# Tuning an antibody Fv against a ribonuclease P protein

The target is the ribonuclease P protein component from Parcubacteria group bacterium ADurb.Bin016.

Target sequence: MLKKQYHLTKKKDFNRLFKAAETKYYGKLIGVRVVTNGLNYNRFGFIVSRRYCRLATERNLIKRRLASIVKENLCKMVKGYDIVIVVIAPYSLLKFDDLQQELIKAWKKLKLIV

Starting Fv, numbered sequentially along each chain: VH: EVQLQQSGPELVKPGASVKMSCKASGYVFTLLEMHWVKQKPGQGLEWIGYISPSDGETKYNEKFKGKATLTSDKSSSTAYMELSSLTSEDSAVYYCARGRLMNYWGQGTLVTVSA VL: DIVMTQSPATLSVTPGDRVSLSCRASQSIEDFLHWYRQKSHESPRLLIKYATELASGIPSRFSGSGSGSDFTLSINSVEPEDVGVYYCQNAYDDTFTFGSGTKLEIK

Predicted complex (target, then binder):
């Protein structure tokens, strides 16, 4: 379980990522937005809309999968960023291994993983 | 730790051009914008523009379009600003500052335009 | 263009005073307002981010308030080291306009 301190929870934090993101990544399954936060650790937000995952149980499952992948890689990541991960593909395409592969690819391309 | 090291002072003649540098270290250069700020002696801060090193996109304050040109080099983690057609109004200290928060600043580059 | 108006232009105080510096935007900028202090012969330093959030390493005597178009920087007990020029900065809508500054002096 990704600890609470690493979560973006406030509406204004998400607003900042959508209005002031300095770097973006667009993949087939997910998009990533990044902004500096001025802290010595990263915070993560997960957006899974009804457009892509109609059922609440589906949305919660995908958020848990994304959080698990983040937790596994947290110590390898460069610090000081607010990061939002947005699902942009239907639930049927969001298998754990595929999400993991694409998130790692995104983080390597953004140089968030050393 | 984050550091922005700017190139040294420049003494130049009217009508010439000058190109200054801002070398970044201690963070991922391509993740954040690099901003440039002008300060004339005894005066306030004036935003010039930014460059996004990941794709080379720039945004300029309209006042500086045609005056300033922003570039960067990913391989050396260095941002550059060139000022053209220099006049005495361009005599100032020029700062680079990291990211939209501008939470780290270079030490400044003094440009003096003198006949 | 968003215009940032700071007042007063100069503020002369005695150590220990509580002071407030005003910054007004010509339109709503939400909380996309940052405060900087510049000491003589130094680069500016971020004090307050997003109107109210204290930047890393900044003493707790500094605080920020406001949202929308009216903003205040407060120092609850001024120290001699606080001398300098204080700038507010708009960071809304991909623009980054600075105010004209407030010079803080010790009497």
């Amino acid at each position: 379980m990704l600890k609470k301190q690493y979560h973006l929870t406030k509406k204004k934090d998400f607003n900042r990522l959508f209005k002031a993101a300095e770097t973006k990544y667009y993949g087939k399954l997910i998009g990533v937005r990044v902004v500096t936060n001025g802290l010595n650790y990263n915070r993560f937000g997960f957006i899974v809309s009804r457009r892509y995952c109609r059922l609440a149980t589906e949305r919660n499952l995908i958020k848990r999968r994304l959080a698990s992948i983040v937790k596994e890689n947290l110590c390898k990541m460069v610090k000081g960023y607010d990061i939002v991960i947005v699902v942009i593909a239907p639930y049927s395409l969001l298998k754990f291994d595929d999400l993991q592969q694409e998130l790692i690819k995104a983080w390597k391309k953004l140089k968030l993983i050393v | 730790e984050v550091q922005l090291q700017q190139s040294g002072p420049e003494l130049v003649k009217p009508g010439a051009s000058v190109k200054m540098s801002c070398k970044a270290s201690g963070y991922v250069f391509t993740l954040l914008e690099m901003h440039w700020v002008k300060q004339k002696p005894g005066q306030g801060l004036e935003w010039i523009g930014y460059i996004s090193p990941s794709d080379g996109e720039t945004k300029y304050n309209e006042k500086f379009k045609g005056k300033a040109t922003l570039t960067s080099d990913k391989s050396s983690s260095t941002a550059y600003m060139e000022l053209s057609s220099l006049t005495s109004e361009d005599s100032a200290v020029y700062y680079c500052a990291r990211g939209r928060l501008m939470n780290y600043w270079g030490q400044g580059t003094l440009v003096t335009v003198s006949a | 263009d968003i215009v940032m108006t700071q007042s007063p232009a100069t503020l002369s105080v005695t150590p220990g005073d509580r002071v407030s510096l005003s910054c007004r935007a010509s339109q709503s900028i939400e909380d996309f307002l940052h405060w900087y202090r510049q000491k003589s012969h130094e680069s500016p330093r971020l004090l307050i981010k997003y109107a109210t959030e204290l930047a890393s390493g900044i003493p707790s005597r500094f605080s920020g308030s406001g949202s929308g178009s009216d903003f205040t920087l407060s120092i609850n007990s001024v120290e001699p080291e606080d001398v300098g020029v204080y700038y507010c900065q708009n960071a809304y809508d991909d623009t980054f306009t600075f105010g004209s500054g407030t010079k803080l002096e010790i009497k």

Every structure and every effect on binding here is a computed prediction rather than a measurement.

## CDR-H3 and the surrounding loops

Trial 1. VH Arg98 grazes target Thr36, while VH Leu101 rests against Thr36 and Asn37. Would VH Arg98→Lys/Leu101→Phe be worth keeping?

Prediction: No, binding declines sharply. The variant has no reliable placement on the target, so its new contacts are unknown. A rigid aromatic ring may fit poorly where leucine sits, although the lysine could also be responsible.

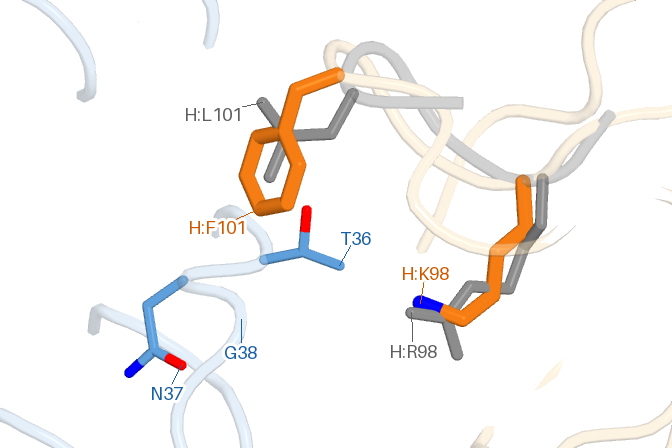
VH Arg98→Lys/Leu101→Phe near target Thr36, Asn37 and Gly38, with old side chains gray, new ones orange and target residues blue. Here and below, any dashes link polar atoms that lie close in one sampled model; the text follows the consensus of the predictions, so the two can differ.

Trial 2. VL Glu53, in CDR-L2, forms salt bridges with target Lys12 and Arg16. Does VL Glu53→Thr push affinity up or down?

Prediction: Down, by a lot. This single change leaves the binding geometry uncertain. Threonine is short and neutral, so the likely cost is the lost charge pairing with the target's basic helix.

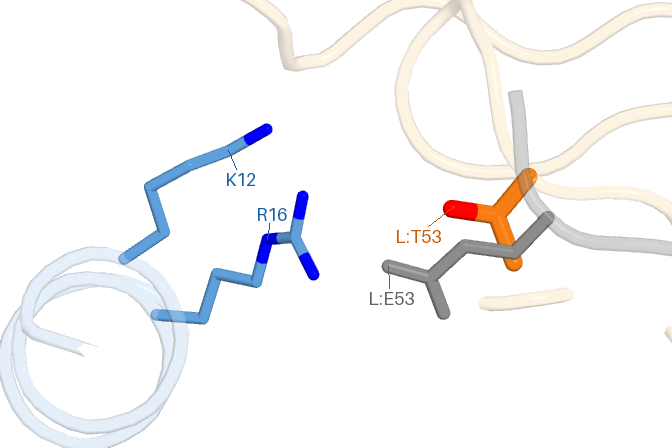
VL Glu53→Thr beside target Lys12 and Arg16.

Trial 3. VH Val28 sits against target Val78 and Lys111, and VL Tyr50 against target Arg16. Is VH Val28→Tyr/VL Tyr50→Asp an upgrade over the incumbent, the best design so far?

Prediction: No, it's a downgrade, with no dependable contacts to inspect. Aspartate complements arginine's charge but gives up the ring's broad packing surface, and tyrosine may be too bulky for the valine's place. Either could explain the loss.

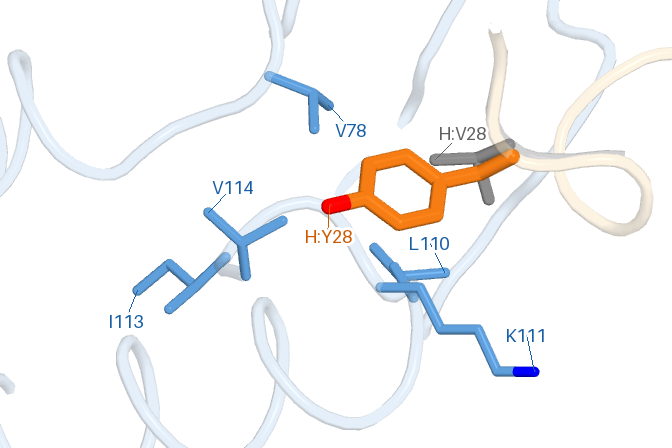
VH Val28→Tyr, overlaid on the earlier design's pose, near target Val78, Leu110 and Lys111.

Trial 4. VH Leu101 lies against target Thr36 and Asn37, and VL Ser56 just reaches target Gly38. If VH Leu101→Phe/VL Ser56→Asp were adopted, would binding benefit?

Prediction: No, it declines steeply, and the complex is poorly defined. Phenylalanine has now fared badly with different partners, which casts suspicion on the ring, though neither trial tests it alone.

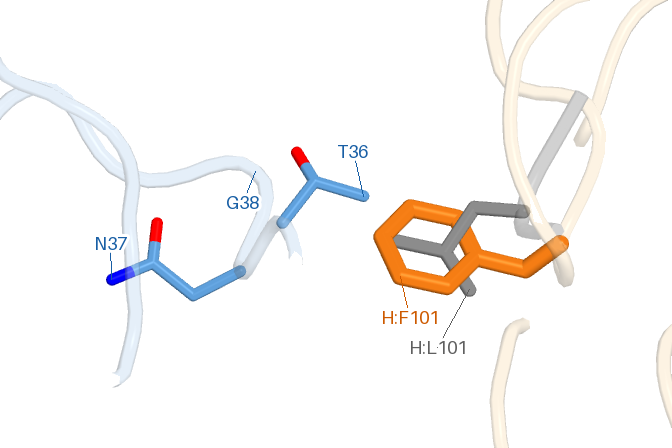
VH Leu101→Phe beside target Thr36, Asn37 and Gly38.

Trial 5. VH Gly99 brushes target Glu22. VH Arg100 lies against target Ala20 and Glu22, with a backbone hydrogen bond to the latter. Which way does VH Gly99→Trp/Arg100→Lys move affinity?

Prediction: Far down, with no trustworthy pose. Tryptophan may crowd a position that previously had no side chain. Lysine keeps the positive charge but lacks arginine's flat guanidinium group, which could matter too.

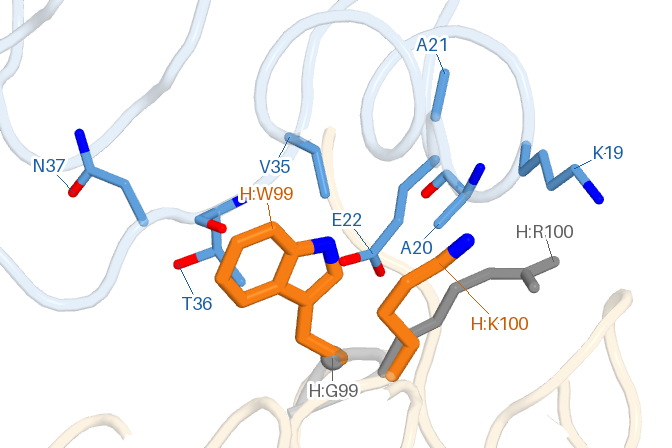
VH Gly99→Trp/Arg100→Lys, overlaid on the earlier pose, near target Ala20, Glu22 and Thr36.

Trial 6. VH Arg100 engages target Ala20 and Glu22, whereas VL Tyr92, in CDR-L3, only skims target Lys19. Is VH Arg100→Met/VL Tyr92→His an upgrade?

Prediction: No, it's a large downgrade, and the new contacts cannot be established. Methionine is long but uncharged, and may suit the neighborhood of an acidic residue less well. The histidine's share is unknown.

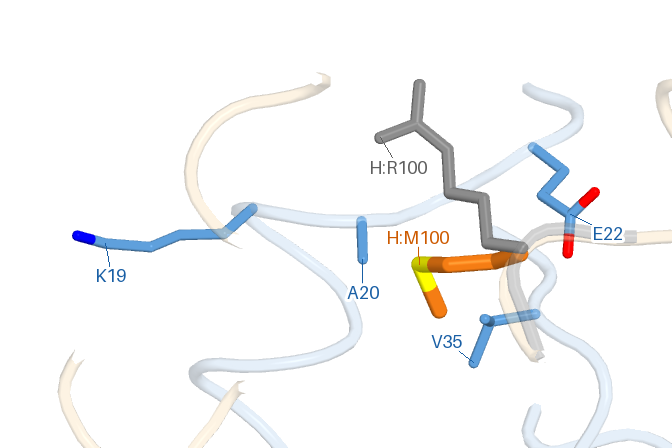
VH Arg100→Met, overlaid on the earlier pose, near target Lys19, Ala20 and Glu22.

## Acidic residues in CDR-H1, CDR-L1 and CDR-H2

Trial 7. VH Glu33 hydrogen-bonds through its backbone to target Glu22, with their negative charges close together. VL Asp31 forms a salt bridge with target Arg16. Would VH Glu33→Asn/VL Asp31→Glu be worth keeping?

Prediction: No, binding falls greatly and no clear pose emerges. The original contacts don't explain this, since removing a repulsion ought to help. Asparagine's shorter side chain may suit its loop poorly, or the longer glutamate may fit badly in VL.

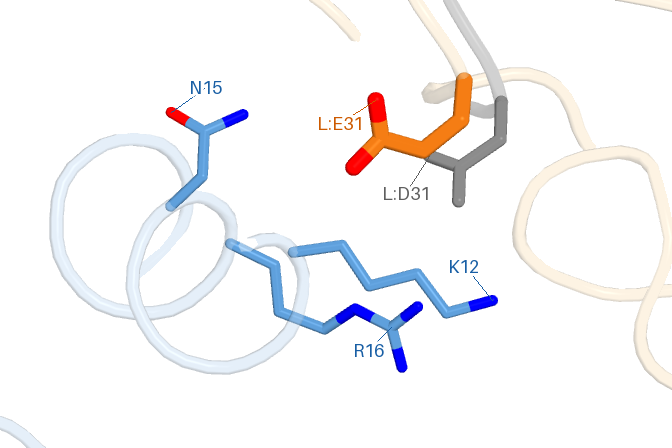
VL Asp31→Glu near target Lys12, Asn15 and Arg16.

Trial 8. VH Asp55 and Glu57, in CDR-H2, make no consistent contact with the target. Does VH Asp55→Glu/Glu57→Lys push affinity up or down?

Prediction: Up, and both changes enter the incumbent. Neither new residue settles against the target, so their contacts offer no explanation. The pair makes the loop less negative, which might alter its shape or its longer-range electrostatics.

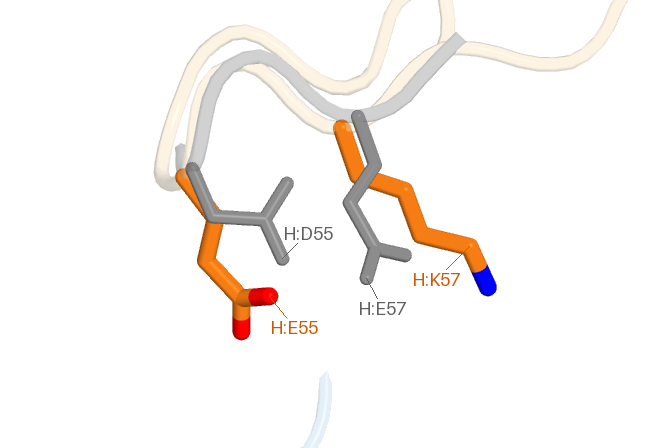
VH Asp55→Glu/Glu57→Lys, with no target residue close enough to be drawn.

## The VH loops along the target's strands

Trial 9. VH Arg100 still lies across target Ala20 and Glu22, and VL Tyr92 lightly touches target Lys19. Is VH Arg100→Gly/VL Tyr92→Leu an upgrade over the new incumbent?

Prediction: No, it's a major downgrade, leaving the Fv's position unresolved. Glycine removes the side-chain packing and may loosen the backbone that bonds to Glu22. The accompanying leucine could add to the loss.

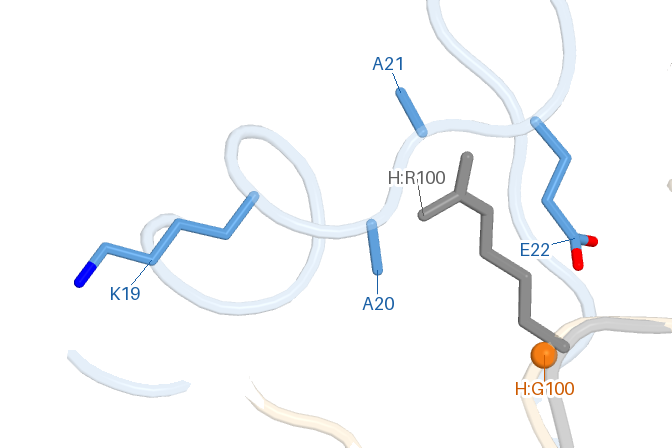
VH Arg100→Gly beside target Lys19, Ala20, Ala21 and Glu22.

Trial 10. In the incumbent, VH Leu101 leans on target Thr36, and VL Tyr92 grazes target Lys19. Would VH Leu101→Asp/VL Tyr92→Met be worth adopting?

Prediction: No, binding weakens greatly, without a credible bound arrangement. Aspartate offers little nonpolar surface, and its charge is costly to shield from water. That probably makes it a poor substitute for leucine, though the methionine is not ruled out.

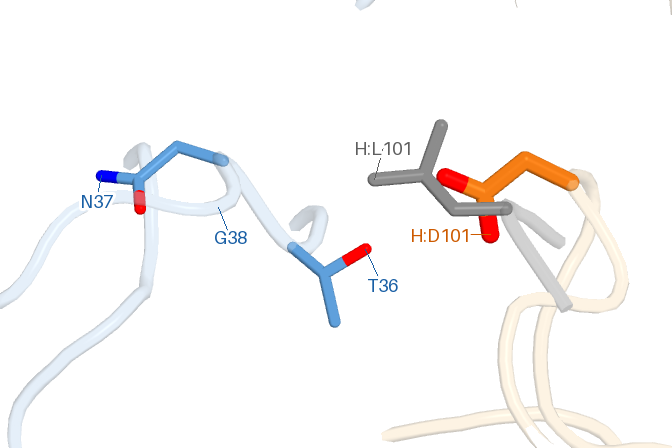
VH Leu101→Asp near target Thr36, Asn37 and Gly38.

Trial 11. VH Leu31 makes a backbone hydrogen bond to target Thr23 and nestles among Thr23, Tyr81, Leu110 and Leu112. VH Leu32 meets target Glu22, Thr36 and Tyr81. Where does VH Leu31→His/Leu32→Asp send affinity?

Prediction: Steeply down, with contacts too uncertain to describe. Both changes bring polar groups to a largely hydrophobic patch, probably sacrificing its packing. The aspartate may also repel Glu22.

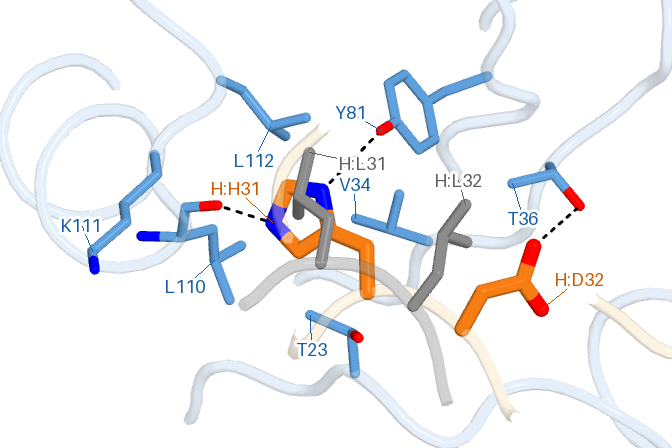
VH Leu31→His/Leu32→Asp among target Thr23, Thr36, Tyr81, Leu110 and Leu112.

Trial 12. VH Arg98 has a glancing contact with target Thr36, and VL Tyr50 presses against target Arg16. Does VH Arg98→Glu/VL Tyr50→Gly improve on the incumbent?

Prediction: No, it's a severe downgrade, and the Fv cannot be placed reliably. Glycine leaves no side chain to meet Arg16, while reversing a charge at the base of CDR-H3 could reshape that loop.

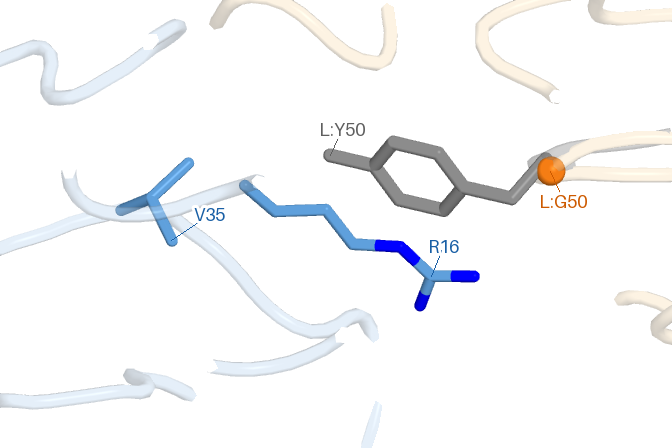
VL Tyr50→Gly, overlaid on the earlier pose, near target Arg16 and Val35.

Trial 13. VH Gly99 and VL Tyr92 make only faint contact with target Glu22 and Lys19, respectively. Would VH Gly99→Lys/VL Tyr92→Trp be worth keeping?

Prediction: No, binding drops heavily. Lysine could in principle pair with Glu22, but there is no dependable structure to support that. Both changes add bulk, and there may be too little room for one or both.

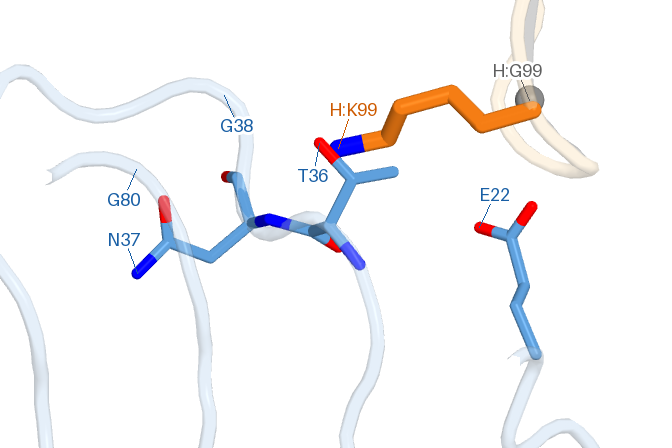
VH Gly99→Lys, overlaid on the earlier pose, near target Glu22, Thr36 and Asn37.

Trial 14. VH Val28 rests on target Val78 and Lys111, and VH Leu32 on target Glu22, Thr36 and Tyr81. Does VH Val28→Leu/Leu32→Ile raise or lower affinity?

Prediction: It lowers it greatly, and the pose becomes uncertain. Both residues remain hydrophobic, so shape is the likely issue. Leucine is longer than valine, and isoleucine branches closer to the backbone than leucine does.

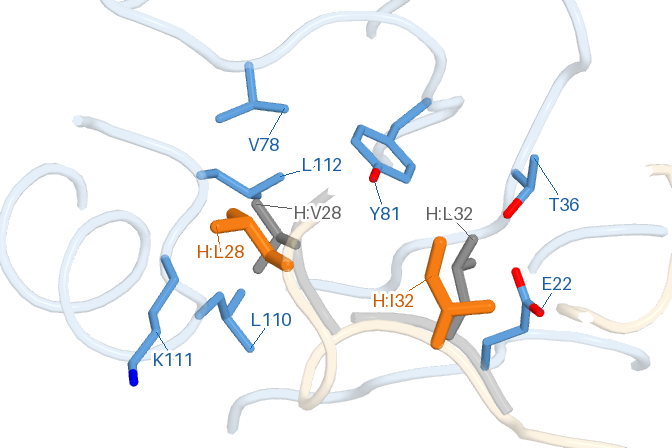
VH Val28→Leu/Leu32→Ile near target Glu22, Thr36, Val78, Tyr81 and Lys111.

## Around target Glu22 and Thr36

Trial 15. VH Glu33 bonds through its backbone to target Glu22 and lies against it, bringing like charges together. Is VH Glu33→Gln an upgrade?

Prediction: Yes, it's an upgrade, and it joins the incumbent. VH Gln33 keeps the backbone hydrogen bond, and VL Tyr92 gains a hydrogen bond to target Lys19. The likely benefit is removing repulsion while preserving side-chain length. Asparagine also removes the charge in trial 7, so that loss may reflect its shorter shape or the accompanying VL change.

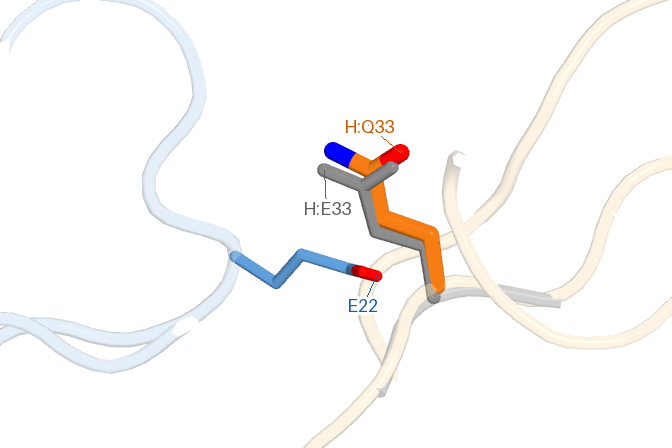
VH Glu33→Gln beside target Glu22.

Trial 16. VH Gly99 just reaches target Glu22, while VH Asn103 skims target Thr36 and Gly38. Would VH Gly99→Ser/Asn103→Asp be worth keeping?

Prediction: Yes, binding improves, and both are carried forward. VH Ser99 hydrogen-bonds to Glu22, while VH Asp103 only brushes Thr36. Elsewhere, VL Phe32 gains contact with target Ala20, and VL Tyr92 loses its bond to target Lys19. Serine plausibly supplies a hydroxyl where tryptophan and lysine are too large, but its effect cannot be separated from the aspartate's.

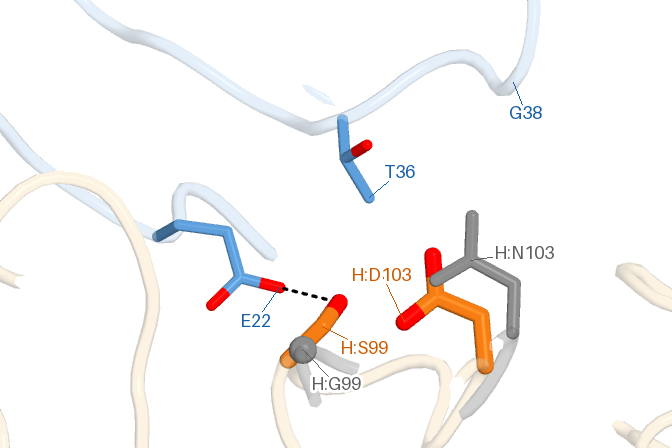
VH Gly99→Ser/Asn103→Asp near target Glu22, Thr36 and Gly38.

Trial 17. VH Leu101 sits against target Thr36, and VL Tyr50 against target Arg16. Does VH Leu101→Ile/VL Tyr50→Gln push affinity up or down?

Prediction: Neither, it seems, so the incumbent stays. Both replacements keep those packing partners, suggesting that they supply enough of the same surface. Elsewhere, VH Arg100 loses a hydrogen bond to the target's Ala20 backbone, and VL Asp31 loses its salt bridge with Arg16. Like charges also approach: VL Lys49 nears Arg16, and VL Glu53 nears target Asp13. The contacts don't explain why these shifts cost so little.

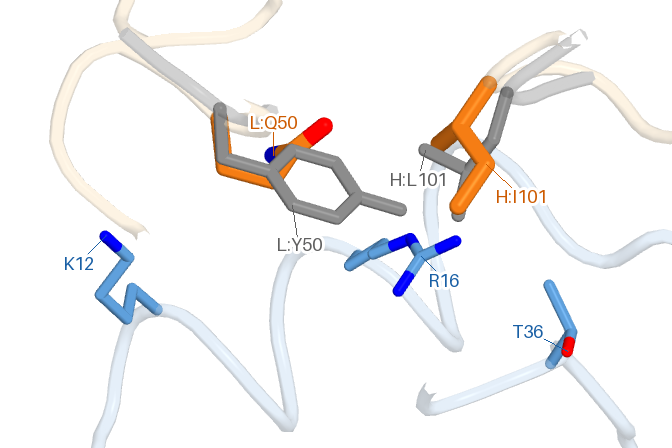
VH Leu101→Ile/VL Tyr50→Gln near target Lys12, Arg16 and Thr36.

## The whole interface

The best design comes from trial 16 and carries VH Glu33→Gln/Asp55→Glu/Glu57→Lys/Gly99→Ser/Asn103→Asp, with VL unchanged. It is predicted to bind far better than the starting Fv, through a confidently modelled interface.

Final sequences: VH: EVQLQQSGPELVKPGASVKMSCKASGYVFTLLQMHWVKQKPGQGLEWIGYISPSEGKTKYNEKFKGKATLTSDKSSSTAYMELSSLTSEDSAVYYCARSRLMDYWGQGTLVTVSA VL: DIVMTQSPATLSVTPGDRVSLSCRASQSIEDFLHWYRQKSHESPRLLIKYATELASGIPSRFSGSGSGSDFTLSINSVEPEDVGVYYCQNAYDDTFTFGSGTKLEIK

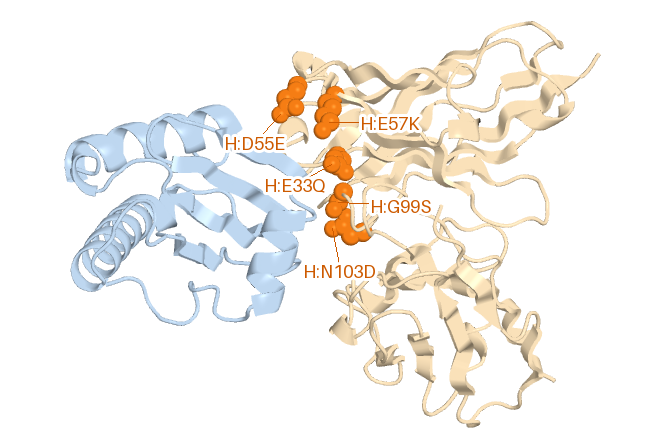
The final complex, with the target pale blue, the binder pale orange and side chains that differ from the start as orange spheres.

What does this target want from a binder? Around its Glu22, the predictions favor neutral glutamine at VH 33, small, hydrogen-bonding serine at VH 99 and arginine at VH 100. Of the retained changes, only the glutamine is tested alone. The serine arrives with VH Asp103, and the CDR-H2 pair helps without steady contact.

For packing, the predictions favor closely fitting aliphatic side chains: VH Val28 against target Val78 and Lys111, VH Leu31 and Leu32 around target Tyr81, and leucine or perhaps isoleucine at VH 101 against target Thr36.

Along the target's basic helix, they favor acidic partners, most clearly VL Glu53 for Lys12 and Arg16. VL Glu30 and Asp31 pair with target Lys19 and Arg16, respectively, while VL Phe32 and Tyr50 add packing. Glutamine appears tolerable at VL 50.

The predictions argue against losing the charge at VL 53 or keeping an acid at VH 33. More tentatively, because these changes come in pairs, they disfavor bulk at VH 99, replacing VH Arg100, an aromatic ring or an acid at VH 101, and altering the shape or polarity of the hydrophobic CDR-H1 contacts.